Designing an antibody Fv against a YdhG-like domain-containing protein

The target is a YdhG-like domain-containing protein from Actinomycetes: MGTVTDYLAAIDDAGRRAALTRVIDLARQVVPDAEEGMGYGMPALRHRGKPLVAVVWAAKHLSVFPFSSAVVDAVAGDLDGFSLSKGTIRFTEDRPVPDAVVARLVRLRADEIEGRR

The starting Fv, numbered sequentially along each chain (H: heavy, L: light, target residues unprefixed): VH: EVKLEESGGGLVQPGGSMKLSCAASGFSFSSYEMDWVRQSPEKGLEWVAEIQTKSKNYATNYAESVKGRFTISRDDSRSVVYLQMNNLKPEDTGIYYCTGYLSDYWGQGTTLTVSS VL: DIVLTQSPASLAVSLGQRATISCRASESITIQSNFGFNWFQQKAGQPPKFLIYAASNLLSGVPARFSGSGSGTDFSLIIHPVEEDDTAVYFCQQEAENSSTFGGGTKLEIK

Co-folded model of the target and the binder:
Amino acid sequence: MGTVTDYLAAIDDAGRRAALTRVIDLARQVVPDAEEGMGYGMPALRHRGKPLVAVVWAAKHLSVFPFSSAVVDAVAGDLDGFSLSKGTIRFTEDRPVPDAVVARLVRLRADEIEGRR
Amino acid sequence: EVKLEESGGGLVQPGGSMKLSCAASGFSFSSYEMDWVRQSPEKGLEWVAEIQTKSKNYATNYAESVKGRFTISRDDSRSVVYLQMNNLKPEDTGIYYCTGYLSDYWGQGTTLTVSS
Amino acid sequence: DIVLTQSPASLAVSLGQRATISCRASESITIQSNFGFNWFQQKAGQPPKFLIYAASNLLSGVPARFSGSGSGTDFSLIIHPVEEDDTAVYFCQQEAENSSTFGGGTKLEIK
């Protein structure tokens, strides 16, 4: 099993697991050849040897990490009402990141990795 | 603009009761848990209570120091969170903040003084 | 409940220098629980402001001179270079499923 698959499987709370799995599933739709690995010490999808996206849970929130502050900045206009940090987006089961925004952030990060912009 | 505005503080004698309110606007209130945090010179910041969203059945948790005496509740239609405080003690004196939106926003606080 | 002990209780740092604020947890915080470890800044007469989440991730609008690190029992907030606007009390926090705990605060002054 891969690093991301193992992380998601270990989440006991079904709602928490489903919310993070949805983000990863969307990321795989955008980058079908993404490989599981590590990025900044957390399980991550990788593309061409670089971290593409990771998801994590904490007691009070969920996070998506596109590993790029520029990518977060680029989608921030579509994330009114979300808590943003440098290179990360916090969300909850009740207020998920919209699917279209997830797909766009993954595409933007993949473009960075590929050298396109 | 996100805004949290506490009210209902004041002077109360030991053993008394008080109800605080926090009016929220500018974000999807019903989608976030809400908390009360208090502050005093002696104890600094102290988490008091939390209340979850409807999808989590409005589950509540309390600091041990207030358990059985305080009740947090929320009204999602009015975007208000409440703190009912009973059997008040001098140790409950402080500024009471409501927080939400994953603690990104805090109100200005309302002061409770419990003194005889 | 986890007890968070901050040190020092206060410090004075020269403009442009490094300030280091420590927070020690009474129990080892697992890697998963690090995602609930936070730092707040409180300026006089204001409510606390969220500064860093998950031990090291700066909230939007927080200057790059702030950084956080740590795991297990030992966590640090570092400000370098220190500016006059950094005069404040700093609090660490650990969020858990059913509770939350704050440190006692560290007062930073620019000398």

All structures and binding effects described here are predicted by computation, not measured.

1. Problem: Framework residue L:Y53 rests against H61, S85 and R90 and hydrogen-bonds to S63 and T88, while L:N57 grazes F65, S85 and T88. What does L:Y53R/L:N57F do? Solution: It is predicted to weaken binding greatly, so the starting Fv remains the working design. No reliable complex emerges. Arginine may be repelled by R90, though neither substitution is tested alone.

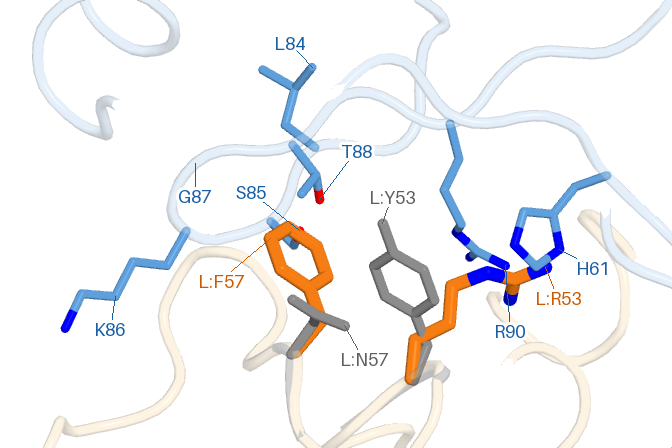
L:Y53R/L:N57F overlaid on the earlier pose near H61, S85, T88 and R90, with old side chains gray, new ones orange and target residues blue. Each close-up shows one of several predicted models, with close polar atoms joined by dashes; the description keeps to bonds found in a majority of the models.

2. Problem: H:T53 touches D94 and hydrogen-bonds to it. How does H:T53K fare? Solution: The candidate is expected to reduce affinity and is dropped. Its placement is uncertain, but lysine, despite its complementary charge, may be too long to replace threonine's close hydrogen bond.

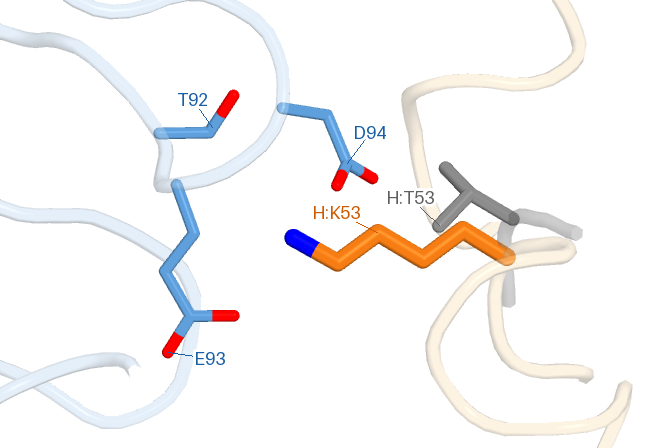
H:T53K beside T92, E93 and D94.

3. Problem: L:E97 forms a salt bridge with R16, and its backbone hydrogen-bonds to K60. What follows from L:E97D? Solution: Predicted binding is much weaker, so glutamate stays. No dependable pose is found; the shorter aspartate plausibly struggles to reach R16.

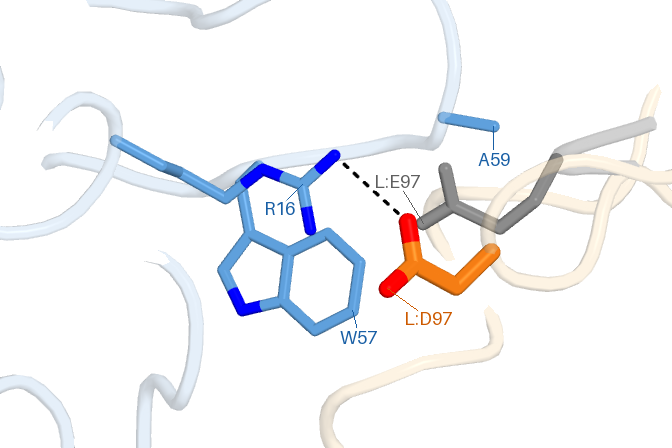
L:E97D with R16, W57 and A59.

4. Problem: L:N57 only brushes F65, S85 and T88. What happens with L:N57K? Solution: Expected affinity is essentially unchanged, and asparagine stays. Lysine lies against F65, a contact that apparently adds little.

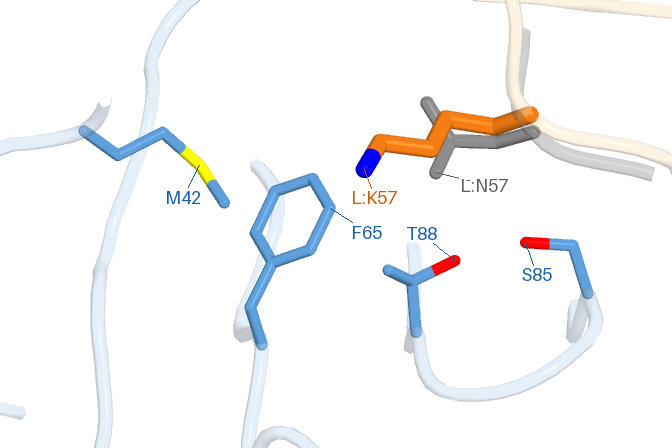
L:N57K near M42, F65, S85 and T88.

5. Problem: L:E95 sits against K60. What is the effect of L:E95W? Solution: The substitution is predicted to weaken binding and is discarded. The bound arrangement is unclear, but a bulky neutral ring probably suits the positive K60 less than an acid does.

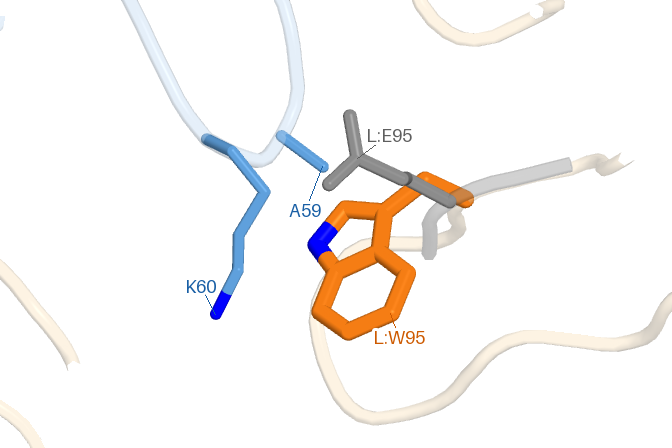
L:E95W beside A59 and K60.

6. Problem: L:Y53 contacts H61, S63, S85, T88 and R90, and L:L58 shares a backbone hydrogen bond with K86. What comes of L:Y53N/L:L58W? Solution: Predicted affinity stays about level, and the working design is retained. Neither new residue holds a steady contact and L:F50 leaves R90, while the L:F35 backbone gains a hydrogen bond to H61. These contacts do not explain why so much loss is tolerated.

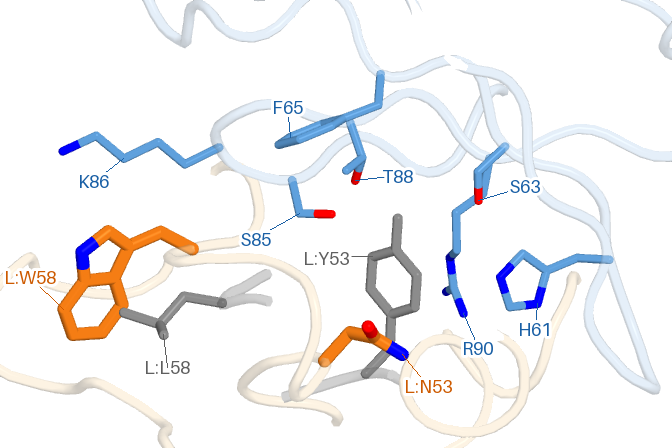
L:Y53N/L:L58W among H61, S63, S85, K86 and R90.

7. Problem: H:Y32 hydrogen-bonds to the G81 backbone and leans on T92 and R95, while H:S55 hydrogen-bonds to D94. How does H:Y32F/H:S55D compare? Solution: The pair is expected to reduce affinity and is set aside. No trustworthy pose results. Losing the tyrosine hydroxyl, placing an acid beside D94, or both could be responsible.

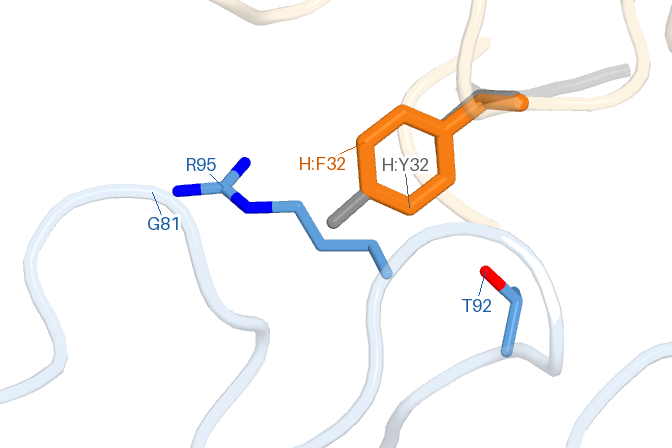
H:Y32F with G81, T92 and R95.

8. Problem: H:E50 forms a salt bridge with K60. What does H:E50D change? Solution: Little changes in predicted binding, so glutamate remains. Aspartate keeps the bridge, although L:E97 loses its backbone hydrogen bond to K60. Either acid seems long enough here.

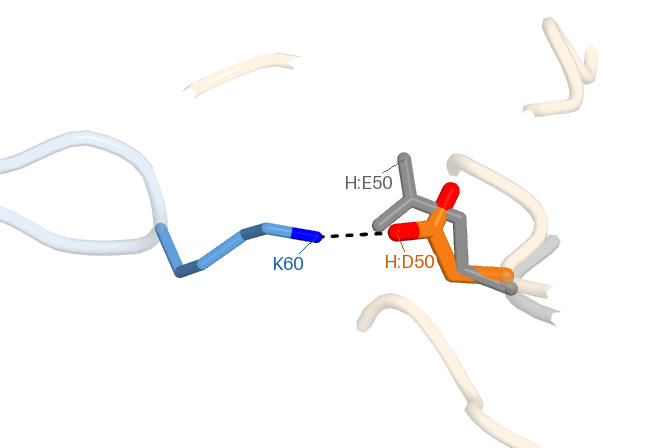
H:E50D beside K60.

9. Problem: L:L58 pairs backbone to backbone with K86. Where does L:L58F lead? Solution: Affinity is expected to stay much the same, and the candidate is not adopted. Phenylalanine skims Y40 and F65, and L:F35 meets M42, but the backbone bonds to K86 and between L:S60 and L84 disappear. Gains and losses may cancel.

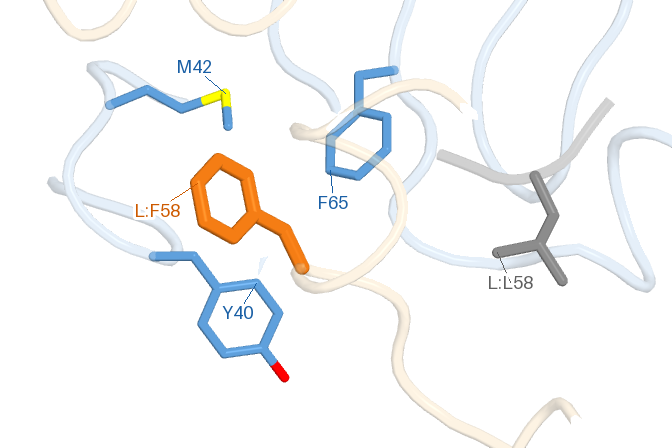
L:L58F near Y40, M42 and F65, with the earlier binder overlaid on the new pose.

10. Problem: H:S31 rests on D94. What results from H:S31K? Solution: Weaker binding is predicted, so serine stays. Lysine touches D94 without forming a salt bridge. H:S28 gains a hydrogen bond to R95, while L:Q32 loses its bond to the W57 backbone, perhaps the costlier change.

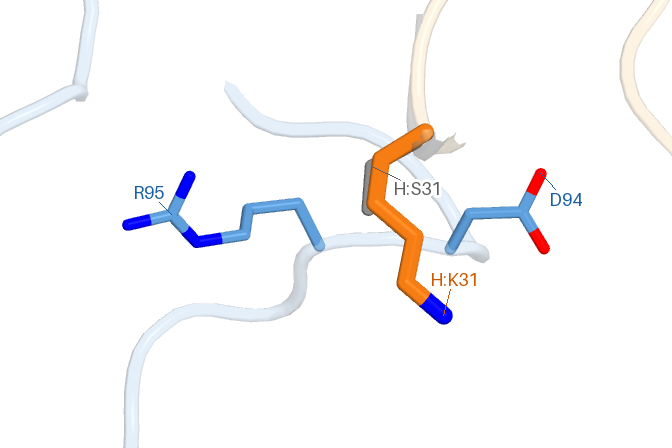
H:S31K beside D94 and R95.

11. Problem: L:Y53 lies against H61, S85 and R90, with hydrogen bonds to S63 and T88. How does L:Y53W fare? Solution: It is expected to enhance affinity and enters the working design. Tryptophan packs against H61, S63, F65, T88 and R90 and hydrogen-bonds to S85. Its larger ring probably covers this strand surface more fully while still offering a polar group.

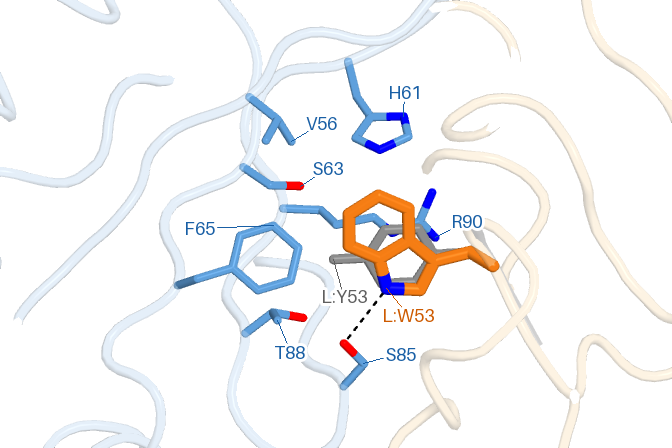
L:Y53W among H61, S63, F65, S85, T88 and R90.

12. Problem: In CDR-L1, neither L:I29 nor L:I31 touches the target consistently. What does L:I29V/L:I31F do? Solution: The pair is predicted to strengthen binding, and both substitutions are carried forward. L:F31 settles against M42 and P43, L:Q32 now packs against Y7, and L:V29 has no lasting contact. The new hydrophobic packing is a plausible cause, but the two contributions cannot be separated.

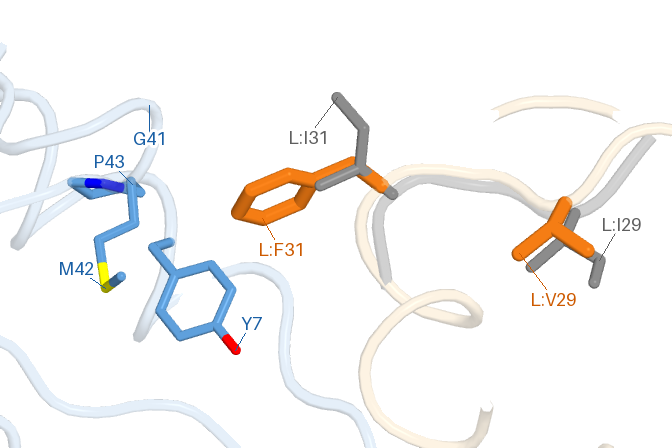
L:I29V/L:I31F near Y7, G41, M42 and P43.

13. Problem: In CDR-H3, H:Y101 lies on G81 and F82 and hydrogen-bonds to their backbones. H:L102 touches H61 and R90, its backbone bonding to R90. What follows from H:Y101E/H:L102I? Solution: Expected affinity falls sharply, and the candidate is rejected. No convincing complex is obtained. Glutamate removes the aromatic ring and isoleucine branches closer to the backbone, so either could unsettle the loop's fit.

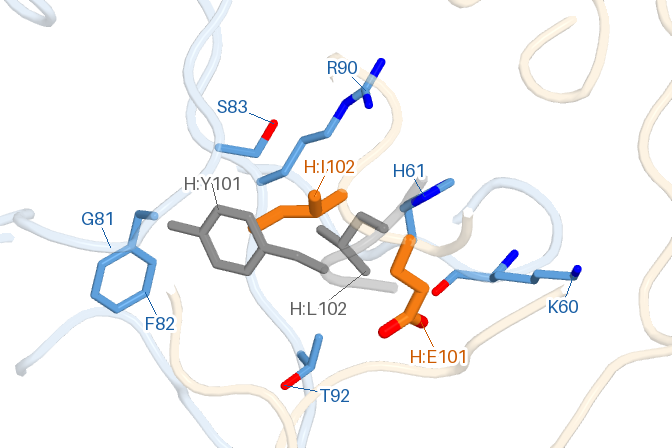
H:Y101E/H:L102I with H61, G81, F82 and R90.

14. Problem: H:Y32 hydrogen-bonds to the G81 backbone and rests against T92. What happens with H:Y32E? Solution: The substitution is predicted to weaken binding severely, so tyrosine stays. The pose is unresolved, but glutamate presumably cannot replace a ring that both packs and donates a hydrogen bond.

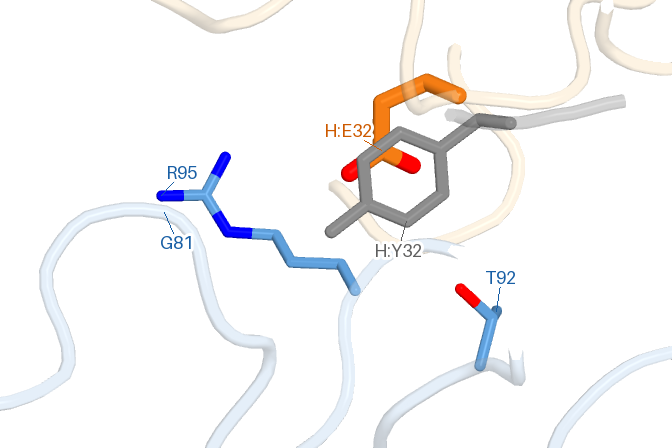
H:Y32E near G81, T92 and R95.

15. Problem: L:G36, in CDR-L1, has no stable target contact. What is the effect of L:G36D? Solution: Enhanced affinity is expected, and this candidate becomes the working design. Aspartate fits against A58 and A59 and hydrogen-bonds to the A59 backbone. L:Q32 gains a hydrogen bond to W57 but stops packing against Y7. A short polar side chain likely bridges a gap that glycine leaves open.

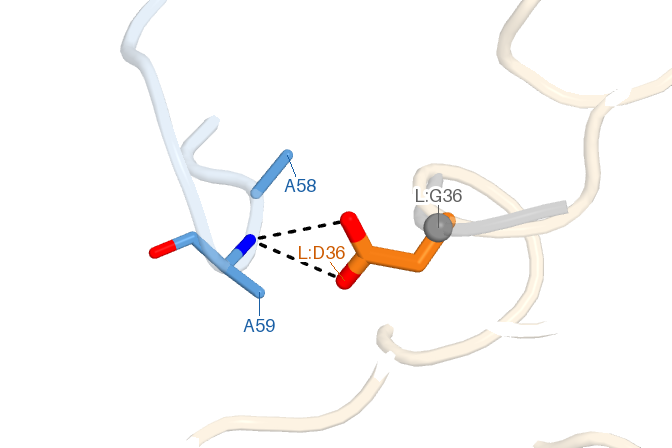
L:G36D beside A58 and A59.

16. Problem: L:L59 lightly touches S83, L84, S85 and R90. How does L:L59Q compare? Solution: It is expected to reduce affinity greatly, so leucine remains. Glutamine grazes the same residues. L:W53 gains packing with S85, L:S60 a hydrogen bond to the L84 backbone, and the L:E97 backbone a bond to K60, while H:D35 loses a salt bridge with K60. That loss may matter, but the contacts do not readily explain so large a drop.

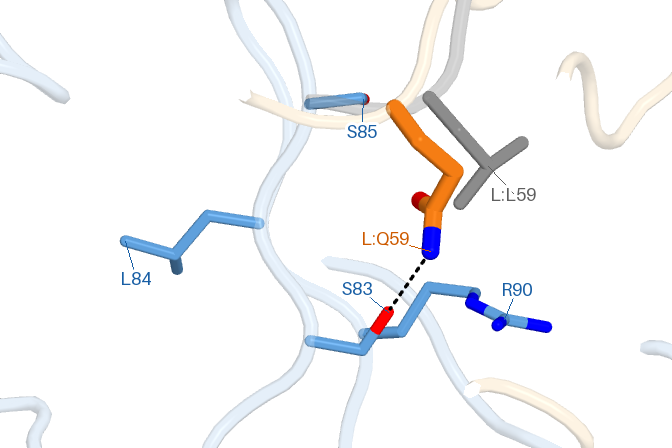
L:L59Q with S83, L84, S85 and R90.

17. Problem: L:W53 covers H61, S63, F65, T88 and R90 and hydrogen-bonds to S85. What does L:W53Y do in the present working design? Solution: The reversal is predicted to weaken binding substantially, and tryptophan is kept. Tyrosine packs only against S85 and R90 and hydrogen-bonds to T88. Also lost are the H:D35 bridge to K60, L:F31 packing with P43 and an L:Q32 hydrogen bond to W57, suggesting that tryptophan helps seat the wider interface.

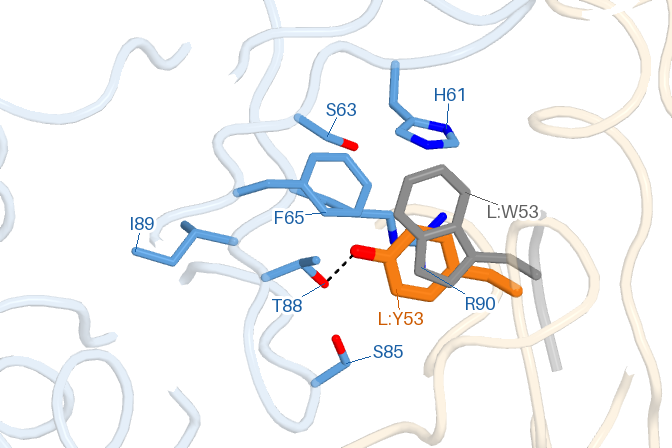
L:W53Y among H61, S63, F65, S85, T88 and R90.

The best design overall carries L:I29V/L:I31F/L:G36D/L:Y53W, has a confidently modelled interface and is predicted to bind far more strongly than the start: VH: EVKLEESGGGLVQPGGSMKLSCAASGFSFSSYEMDWVRQSPEKGLEWVAEIQTKSKNYATNYAESVKGRFTISRDDSRSVVYLQMNNLKPEDTGIYYCTGYLSDYWGQGTTLTVSS VL: DIVLTQSPASLAVSLGQRATISCRASESVTFQSNFDFNWFQQKAGQPPKFLIWAASNLLSGVPARFSGSGSGTDFSLIIHPVEEDDTAVYFCQQEAENSSTFGGGTKLEIK

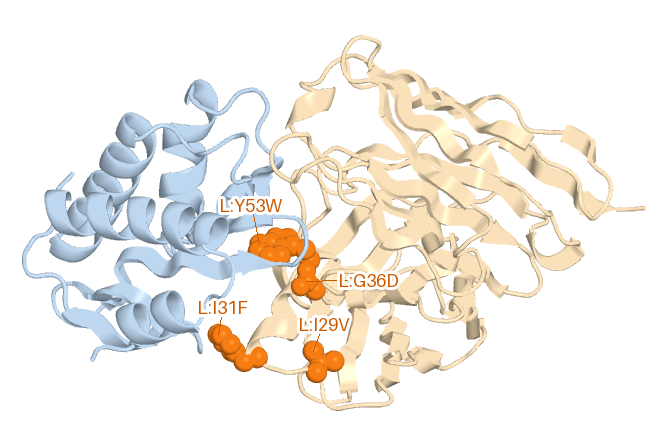
The final complex, with the target pale blue, the binder pale orange and the substituted side chains as orange spheres.

The predictions favor tryptophan at L:53, spread over the strands bearing H61, F65 and R90, and aspartate at L:36, reaching the A59 backbone. They also favor phenylalanine at L:31 against M42 and P43, tested only alongside valine at L:29. Worth preserving are the tyrosines at H:32 and H:101 beside G81, leucines at H:102 and L:59, small polar residues near D94, acids around K60, and the full reach of L:E97 toward R16.

They disfavor lysine at H:31 or H:53, glutamate at H:32, tryptophan at L:95, aspartate at L:97 and glutamine at L:59. The pairs L:Y53R/L:N57F, H:Y32F/H:S55D and H:Y101E/H:L102I are also expected to reduce affinity, though which member of each matters is unresolved.